# Substitutions in a minibinder against a DNA methyltransferase

A loop tyrosine, able both to pack and to hydrogen-bond, marks the binding site on our target, a Comamonadaceae protein containing a 6-O-methylguanine DNA methyltransferase DNA-binding domain.

Target sequence: MATSSWREKLAAYRHLPQVKPIPEPLRARLGEGRMLVPSPLDVDAAMRRVPAGRWTTVRALAADMAQAQGADVGCVVTTGIFATLVARAADEAEQLAEAQGAGAEQPDGTPYWRTLKADGSLNPKYPGGVERQMQRLEAEGHVIEQQGRLLRVQDPAVPAPVPRPRRRGVSAG

Starting 77-residue binder: SLLEGLSEEERARAMKTLNYRQEEAFKENGPAGFDFFLDVVFEFAAEKDIELEDVFSDENIDAFSAFVNAEVAKARA

The predicted pose of the binder on its target:
């Protein structure tokens, strides 16, 4: 059965998460300290916490996971890759439930459409492409603006509710 | 040359770790292939002096692909 393949891949990275020193060549841009490389399950959990009517980005998720696990920066690349894996697993489960005639009960899936790319644009790699993501976001009250070839959420005043550190300098990056 | 030392499987794995085929890499290579991919991304970003999220941009993707091939060749030398 195909539904287990993506879910199994979510759990296959047992050596993750890792909090490790920022690679020395990257320190000119990222600073000194430690980087969190999250697991797919960490990313799935973070994406599940974004409620309807809110949105986040891969960059914000990476930063929030890093803070929660005692690291200085998150790995935006890993977070973005695993967000797509999570979306595929969630879509696979949703489609299987629909094909089985799932009537009154559908499992709660990861609301992956609420997580935008690091640059704040919609993600064409998500199941159904940017059109499906746009439809889901619009159904939750968001306004989507086309900017060239990219689609962006126009409502920057309603970011995802994420734990913030006590004020020490609002901008870390 | 070091490129002639690569097997067809090694080249295929390297190409599957490129940005736009990461879902294929997850499916085919699993965790070990992912760690190698991340190391190459980190090295490329440092070499080009760019942000991590820009590695797979249209501007950088051709250079990144070439960098991956070179790194695989070094690993087999």
């Amino acid at each position: 059965m195909a539904t287990s393949s993506w879910r199994e891949k979510l759990a296959a990275y047992r050596h993750l998460p890792q909090v490790k020193p920022i690679p020395e060549p990257l320190r000119a841009r990222l600073g000194e300290g430690r980087m969190l490389v999250p697991s797919p399950l960490d990313v799935d959990a973070a994406m599940r916490r974004v409620p309807a009517g809110r949105w986040t980005t891969v960059r914000a998720l990476a930063a929030d996971m890093a803070q929660a696990q005692g690291a200085d920066v998150g790995c935006v690349v890993t977070t973005g890759i695993f967000a797509t894996l999570v979306a595929r697993a969630a879509d696979e489960a949703e489609q299987l439930a629909e094909a089985q005639g799932a009537g009154a009960e559908q499992p709660d899936g990861t609301p992956y459409w609420r997580t935008l790319k690091a640059d704040g644009s919609l993600n064409p790699k998500y199941p159904g492409g940017v059109e499906r993501q746009m439809q889901r976001l619009e159904a939750e009250g968001h306004v989507i603006e086309q900017q060239g070839r990219l689609l962006r959420v126009q409502d920057p005043a309603v970011p995802a509710p994420v734990p913030r550190p006590r004020r020490r300098g609002v901008s870390a990056g | 040359s070091l490129l002639e030392g690569l097997s067809e499987e090694e080249r295929a794995r390297a190409m599957k770790t490129l940005n736009y085929r990461q879902e294929e890499a997850f499916k085919e290579n699993g965790p070990a292939g992912f760690d190698f991919f991340l190391d190459v991304v980190f090295e490329f970003a440092a070499e080009k002096d760019i942000e991590l999220e820009d590695v797979f941009s249209d501007e950088n993707i051709d250079a990144f692909s070439a960098f991956v091939n070179a790194e695989v060749a070094k690993a087999r030398a």

Every structure and binding effect described here is computed, not measured. Each mutant is built on and compared with the template, the best design so far. Residues are the binder's unless marked as the target's.

## p.Leu18Val

Problem: Is p.Leu18Val a gain, a loss or neutral for binding?

Solution: A large predicted gain. In helix 2, Leu18 has no steady partner, whereas the shorter, branched valine rests against target Ile81. The pose shifts: Asn19 gains a hydrogen bond to target Lys125, and Glu23 moves its salt bridge from target Arg88 to target Lys9. The benefit may come from this reseating as a whole. This mutant becomes the template.

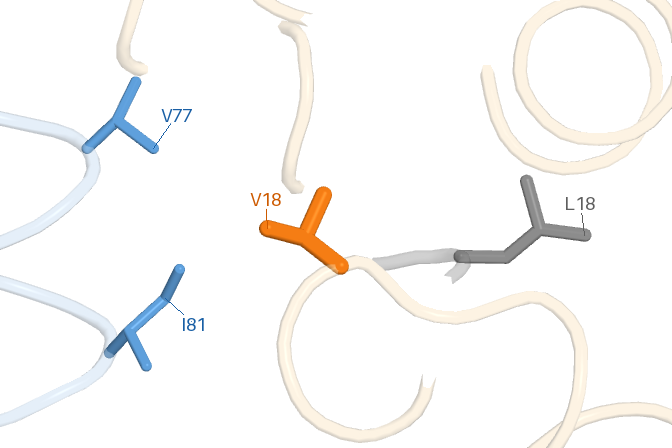
Close-up of p.Leu18Val with target Val77 and Ile81, showing the old side chain gray, the new orange and target residues blue. These views use one predicted model apiece and draw its polar contacts as dashes; the description keeps to bonds found in a majority of the models.

## p.Phe26Val + p.Phe34Gln + p.Phe56Trp

Problem: Does this triple mutant hold the target more tightly?

Solution: Seemingly not; its predicted grip loosens greatly, and no reliable pose emerges. In the template, Phe34 of helix 3 nestles among target Tyr13, His15, Leu16, Val37, Thr78 and Phe82. Polar glutamine probably suits that largely nonpolar pocket poorly, though Phe26 and Phe56 also supply packing.

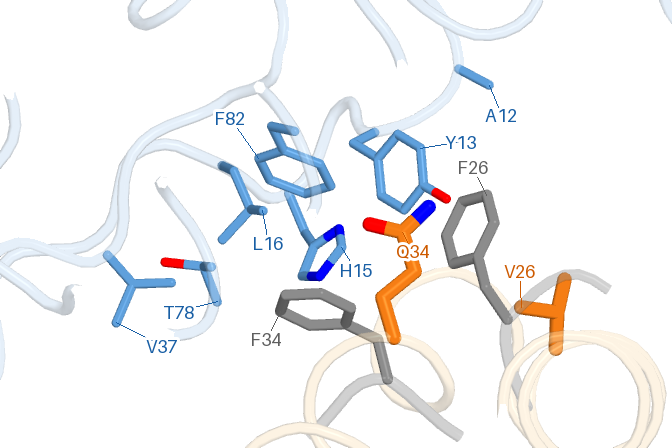
p.Phe34Gln + p.Phe26Val, overlaid on the template's pose, with target Tyr13, His15 and Phe82.

## p.Phe34Met + p.Ala46Leu

Problem: Should we expect this mutant to keep, gain or lose binding?

Solution: It is expected to lose heavily, with no dependable placement. Flexible methionine may replace the pocket's flat ring badly, or leucine may crowd target Pro25, which little Ala46 touches.

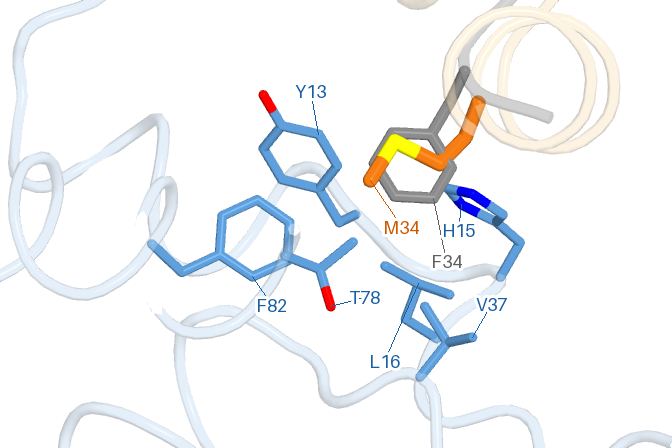
p.Phe34Met, overlaid on the template's pose, with target Tyr13, Val37 and Phe82.

## p.Gln22Arg + p.Phe34Gln + p.Asp35Thr

Problem: What's the likely effect of these substitutions?

Solution: Likely a large loss in binding, leaving the pose uncertain. In the template, Gln22 hydrogen-bonds to target Tyr13, while Asp35 only grazes the target. Removing Phe34 is again a suspect, though not an isolated one.

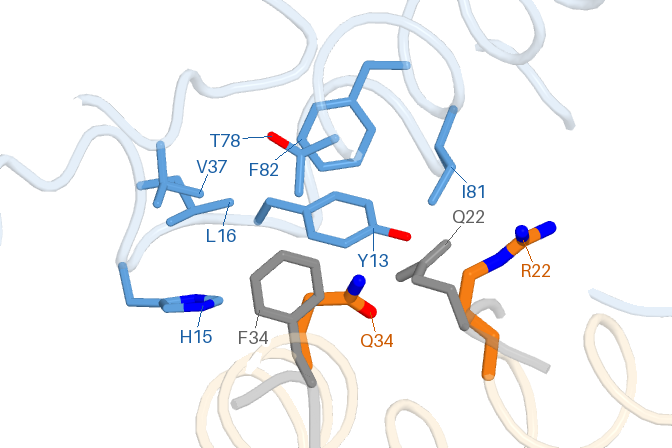
p.Phe34Gln + p.Gln22Arg with target Tyr13, Ile81 and Phe82.

## p.Ala46Lys + p.Glu53Leu

Problem: Verdict on this pair?

Solution: Strongly detrimental in the prediction, with no trustworthy pose. Leucine cannot keep the salt bridge from loop residue Glu53 to target Arg59, and lysine may be too long beside target Pro25. Either could be responsible.

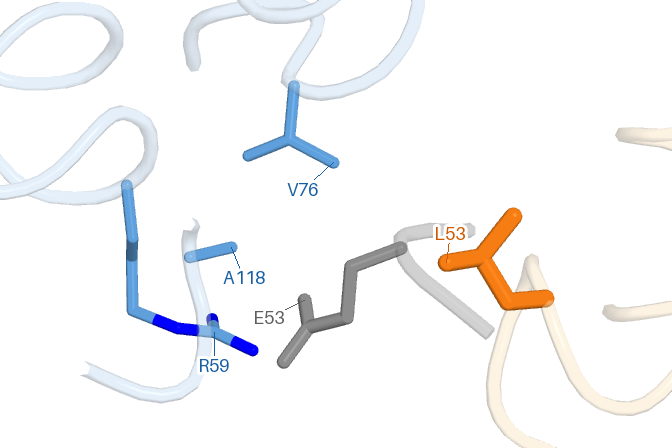
p.Glu53Leu, overlaid on the template's pose, with target Arg59, Val76 and Ala118.

## p.Leu38Glu

Problem: Would you label p.Leu38Glu gain, loss or neutral?

Solution: A large predicted loss, and the binder finds no convincing seat. Leu38 in helix 3 lies against target Val37, Val77 and Thr78. A carboxylate there would probably shed water without adequate compensation.

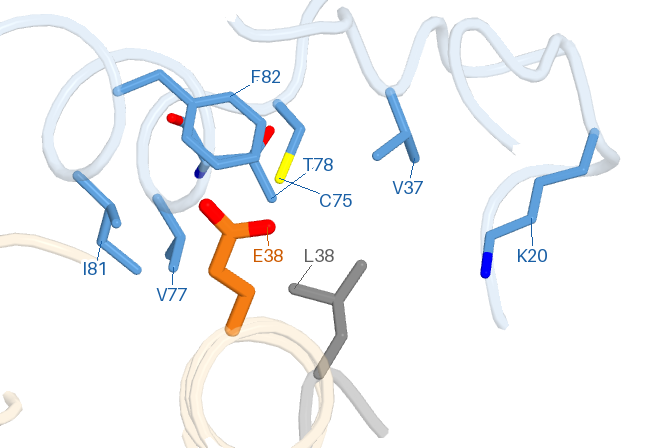
p.Leu38Glu, overlaid on the template's pose, with target Val37, Val77 and Thr78.

## p.Pro31Asn

Problem: Does p.Pro31Asn tighten the hold?

Solution: Seemingly not; the modelled grip loosens. Asparagine keeps proline's contact with target His15 and adds a hydrogen bond, while Glu23 regains target Arg88, so the contacts do not explain the loss. Proline's rigidity may help shape this end of helix 3.

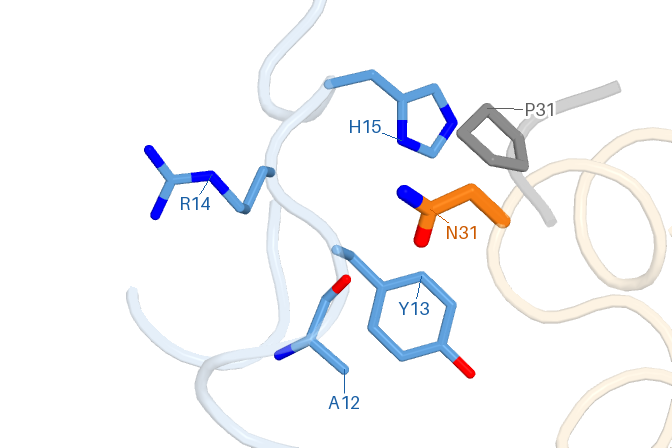
p.Pro31Asn with target Tyr13 and His15.

## p.Asp35Gly + p.Asp39Ala

Problem: Is this mutant expected to keep, gain or lose binding?

Solution: A severe loss is expected, without a reliable pose. Asp35 only brushes target His15 and Gln18, and Asp39 has no steady partner, so contacts explain little. Glycine may destabilize helix 3.

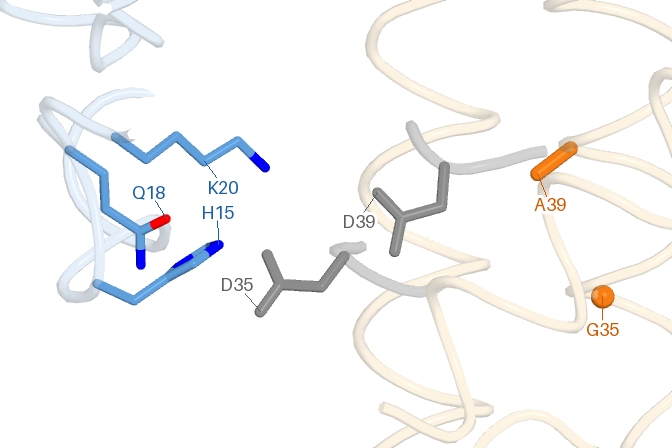
p.Asp35Gly + p.Asp39Ala, overlaid on the template's pose, with target His15, Gln18 and Lys20.

## p.Val18Tyr + p.Phe26Trp + p.Pro31Gln

Problem: What's the likely effect of this trio?

Solution: Likely a large loss in binding. Tyr18 still meets target Ile81, and Gln31 hydrogen-bonds to target His15, but Trp26 loses that histidine and Asn19 loses its bond to target Lys125. Three larger side chains may spoil the fit.

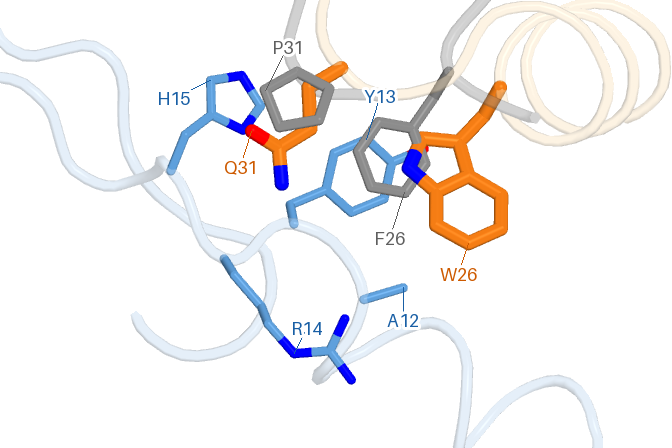
p.Phe26Trp + p.Pro31Gln with target Ala12, Tyr13 and His15.

## p.Ala25Leu + p.Phe26Val

Problem: Verdict on these helix 2 substitutions?

Solution: Predicted to be beneficial. The local contacts do not say why: Leu25, like alanine, has no steady partner, and Val26 keeps target Tyr13 while losing target Ala12 and His15. A new salt bridge from Glu8 to target Arg149 may contribute. This mutant becomes the template.

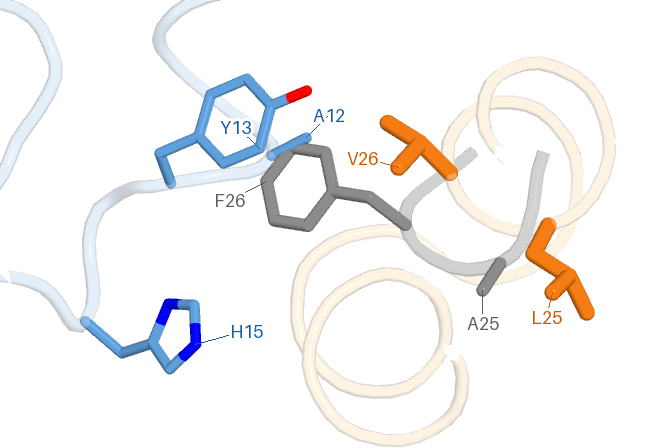
p.Ala25Leu + p.Phe26Val with target Ala12, Tyr13 and His15.

## p.Gln22Phe + p.Phe37Met + p.Phe56Leu

Problem: Gain, loss or neutral for this mutant?

Solution: A predicted loss. Position 22 makes only glancing contact either way, but position 37 lets go of target Ile81, and both position 56 and Leu38 leave target Val77. Losing this packing without replacement is a plausible cause.

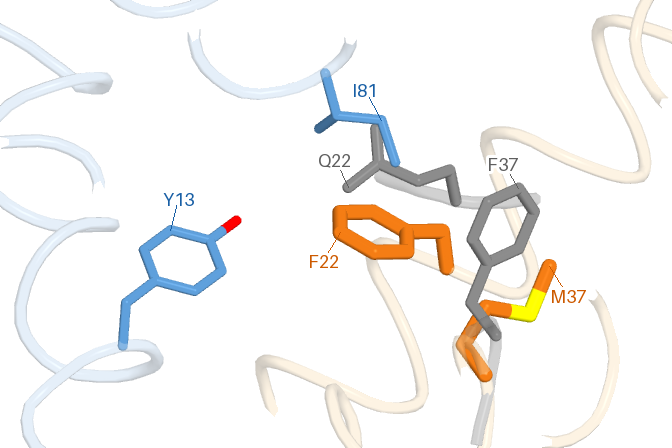
p.Gln22Phe + p.Phe37Met with target Tyr13 and Ile81.

## p.Leu2Tyr + p.Val26Phe + p.Phe56Asp

Problem: Does this mutant hold on more tightly?

Solution: Seemingly yes; predicted binding improves. The pose shifts, Tyr2 reaches target Trp6, and the restored Phe26 covers target Ala12, Tyr13 and His15. Loop position 56 again leaves target Val77, but now gains a salt bridge to target Lys125. No substitution earns the credit alone, and all three enter the template.

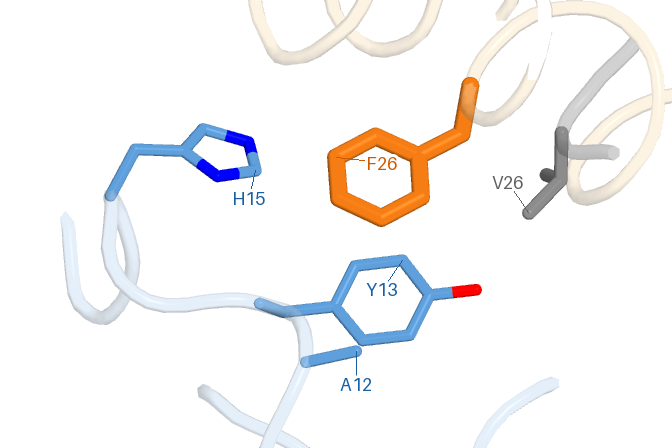
p.Val26Phe with target Ala12, Tyr13 and His15.

## p.Tyr2Leu + p.Ala12Glu

Problem: Would you expect this pair to keep, gain or lose binding?

Solution: It is predicted to keep it. Leu2 still touches target Trp6 and adds target Arg88, suggesting that a ring is unnecessary here. Position 12, in helix 1, has no steady contact either way. The template stays.

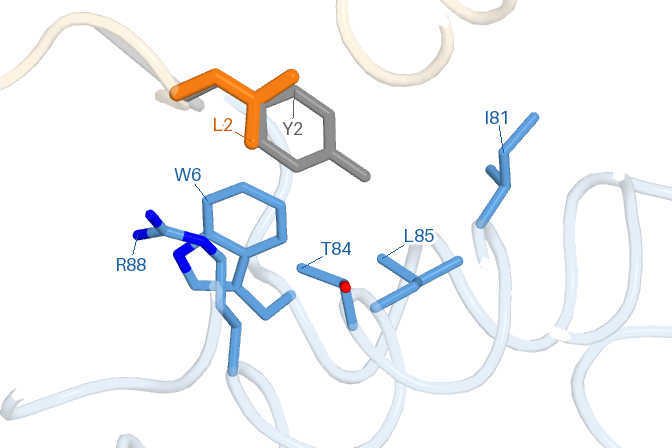
p.Tyr2Leu with target Trp6 and Arg88.

## p.Glu23Trp + p.Phe42Glu

Problem: What's the likely effect of these two substitutions?

Solution: Likely a loss in binding. Trp23 trades the salt bridge with target Lys9 for packing. Glu42 pairs with target Arg29 but abandons target Pro23 and Cys75, which the phenyl ring covers. The new contacts apparently fail to repay the old.

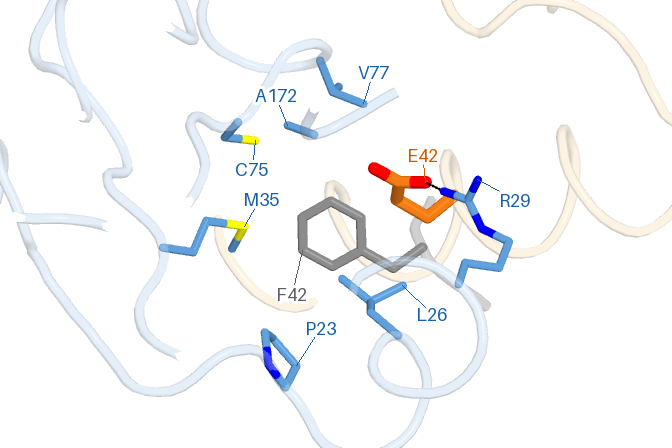
p.Phe42Glu with target Pro23, Leu26, Arg29 and Cys75.

## p.Glu23Phe + p.Glu53Leu

Problem: Verdict on replacing both glutamates?

Solution: Predicted to be detrimental. Phe23 touches target Lys9 but cannot form a salt bridge, and Leu53 loses the hydrogen bond to the backbone of target Ala118. Asn19 also loses its bond to target Lys125. These losses may outweigh a new bridge from Asp49 to target Arg29.

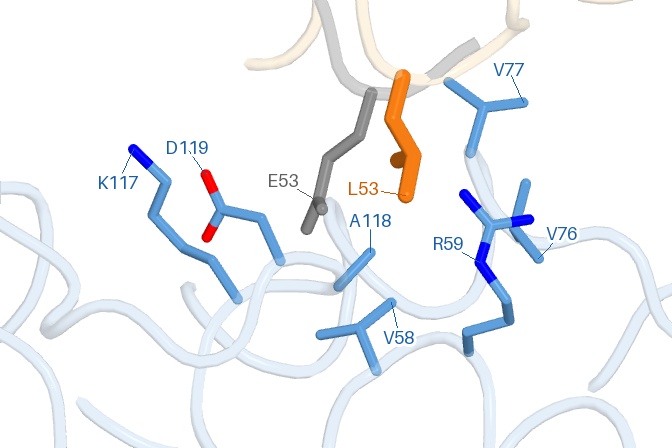
p.Glu53Leu with target Val76, Lys117 and Ala118.

## p.Glu51Trp

Problem: Is p.Glu51Trp a gain, a loss or neutral?

Solution: Neutral, as computed. This loop position exchanges a salt bridge with target Arg59 for packing against target Arg29. That arginine gains a bridge to Asp49 and loses a backbone hydrogen bond with Ile50. The changes seem to cancel, and the template stays.

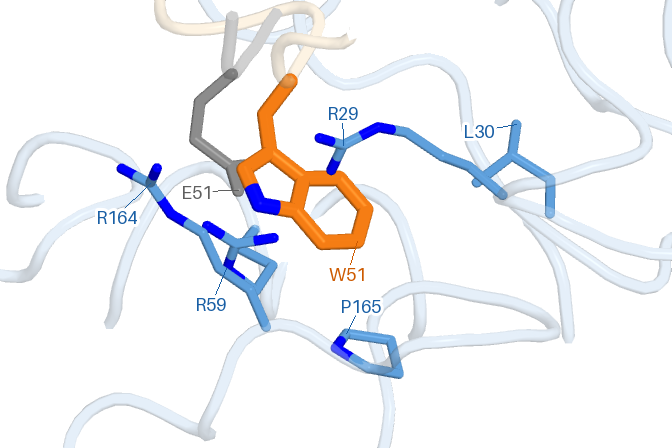
p.Glu51Trp with target Arg29 and Arg59.

## p.Phe34Ser + p.Val41Met + p.Glu53Gln

Problem: Does this mutant grip the target more firmly?

Solution: Seemingly not; predicted binding falls sharply, with no credible pose. Serine probably leaves the Phe34 pocket unfilled, although changing Val41 beside target Val77, or Glu53 beside target Lys117, may also hurt.

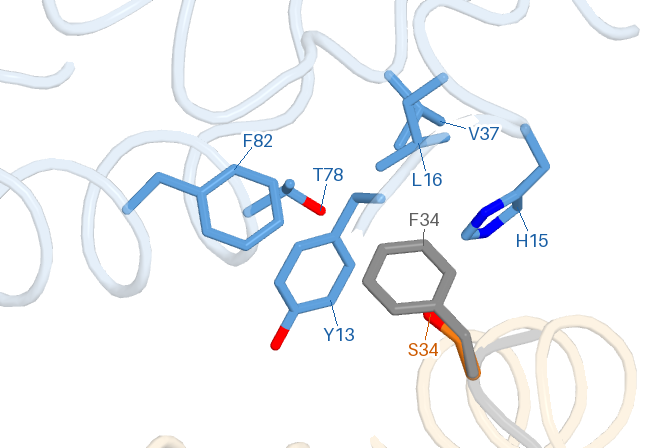
p.Phe34Ser, overlaid on the template's pose, with target Tyr13, Val37 and Phe82.

## What this target wants

The best design carries p.Leu2Tyr + p.Leu18Val + p.Ala25Leu + p.Phe56Asp and is predicted to bind far better than the start.

Final sequence: SYLEGLSEEERARAMKTVNYRQEELFKENGPAGFDFFLDVVFEFAAEKDIELEDVDSDENIDAFSAFVNAEVAKARA

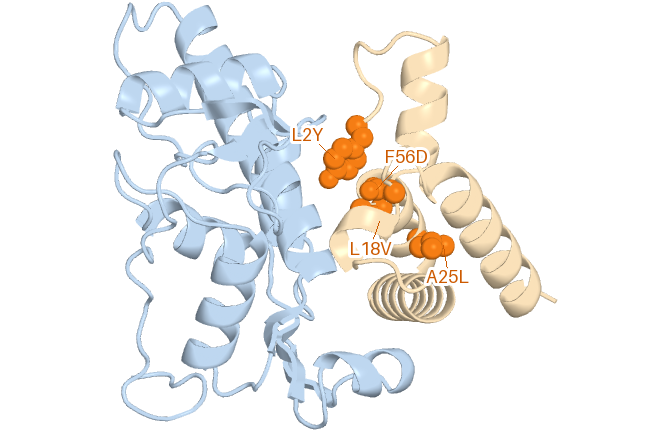
The final complex, with the target pale blue, the binder pale orange and side chains that differ from the start as orange spheres.

The predictions favor a nonpolar face on helix 3: Phe34 in the pocket lined by target Tyr13 and Phe82, Leu38 against target Val37, and Phe42 against target Pro23 and Leu26. They also favor compact Val18 beside target Ile81 and Pro31 beside target His15. Single substitutions support positions 18, 31 and 38; the other preferences are inferred from combinations.

Around this core, the favored designs place acids near target lysines: Glu23 by Lys9, Glu53 by Lys117 and Asp56 by Lys125. Positions 2, 26 and 51 allow some variety. The predictions argue against charge at positions 38 and 42, bulk at 18 and 46, glycine within helix 3, and giving up the ring at 34.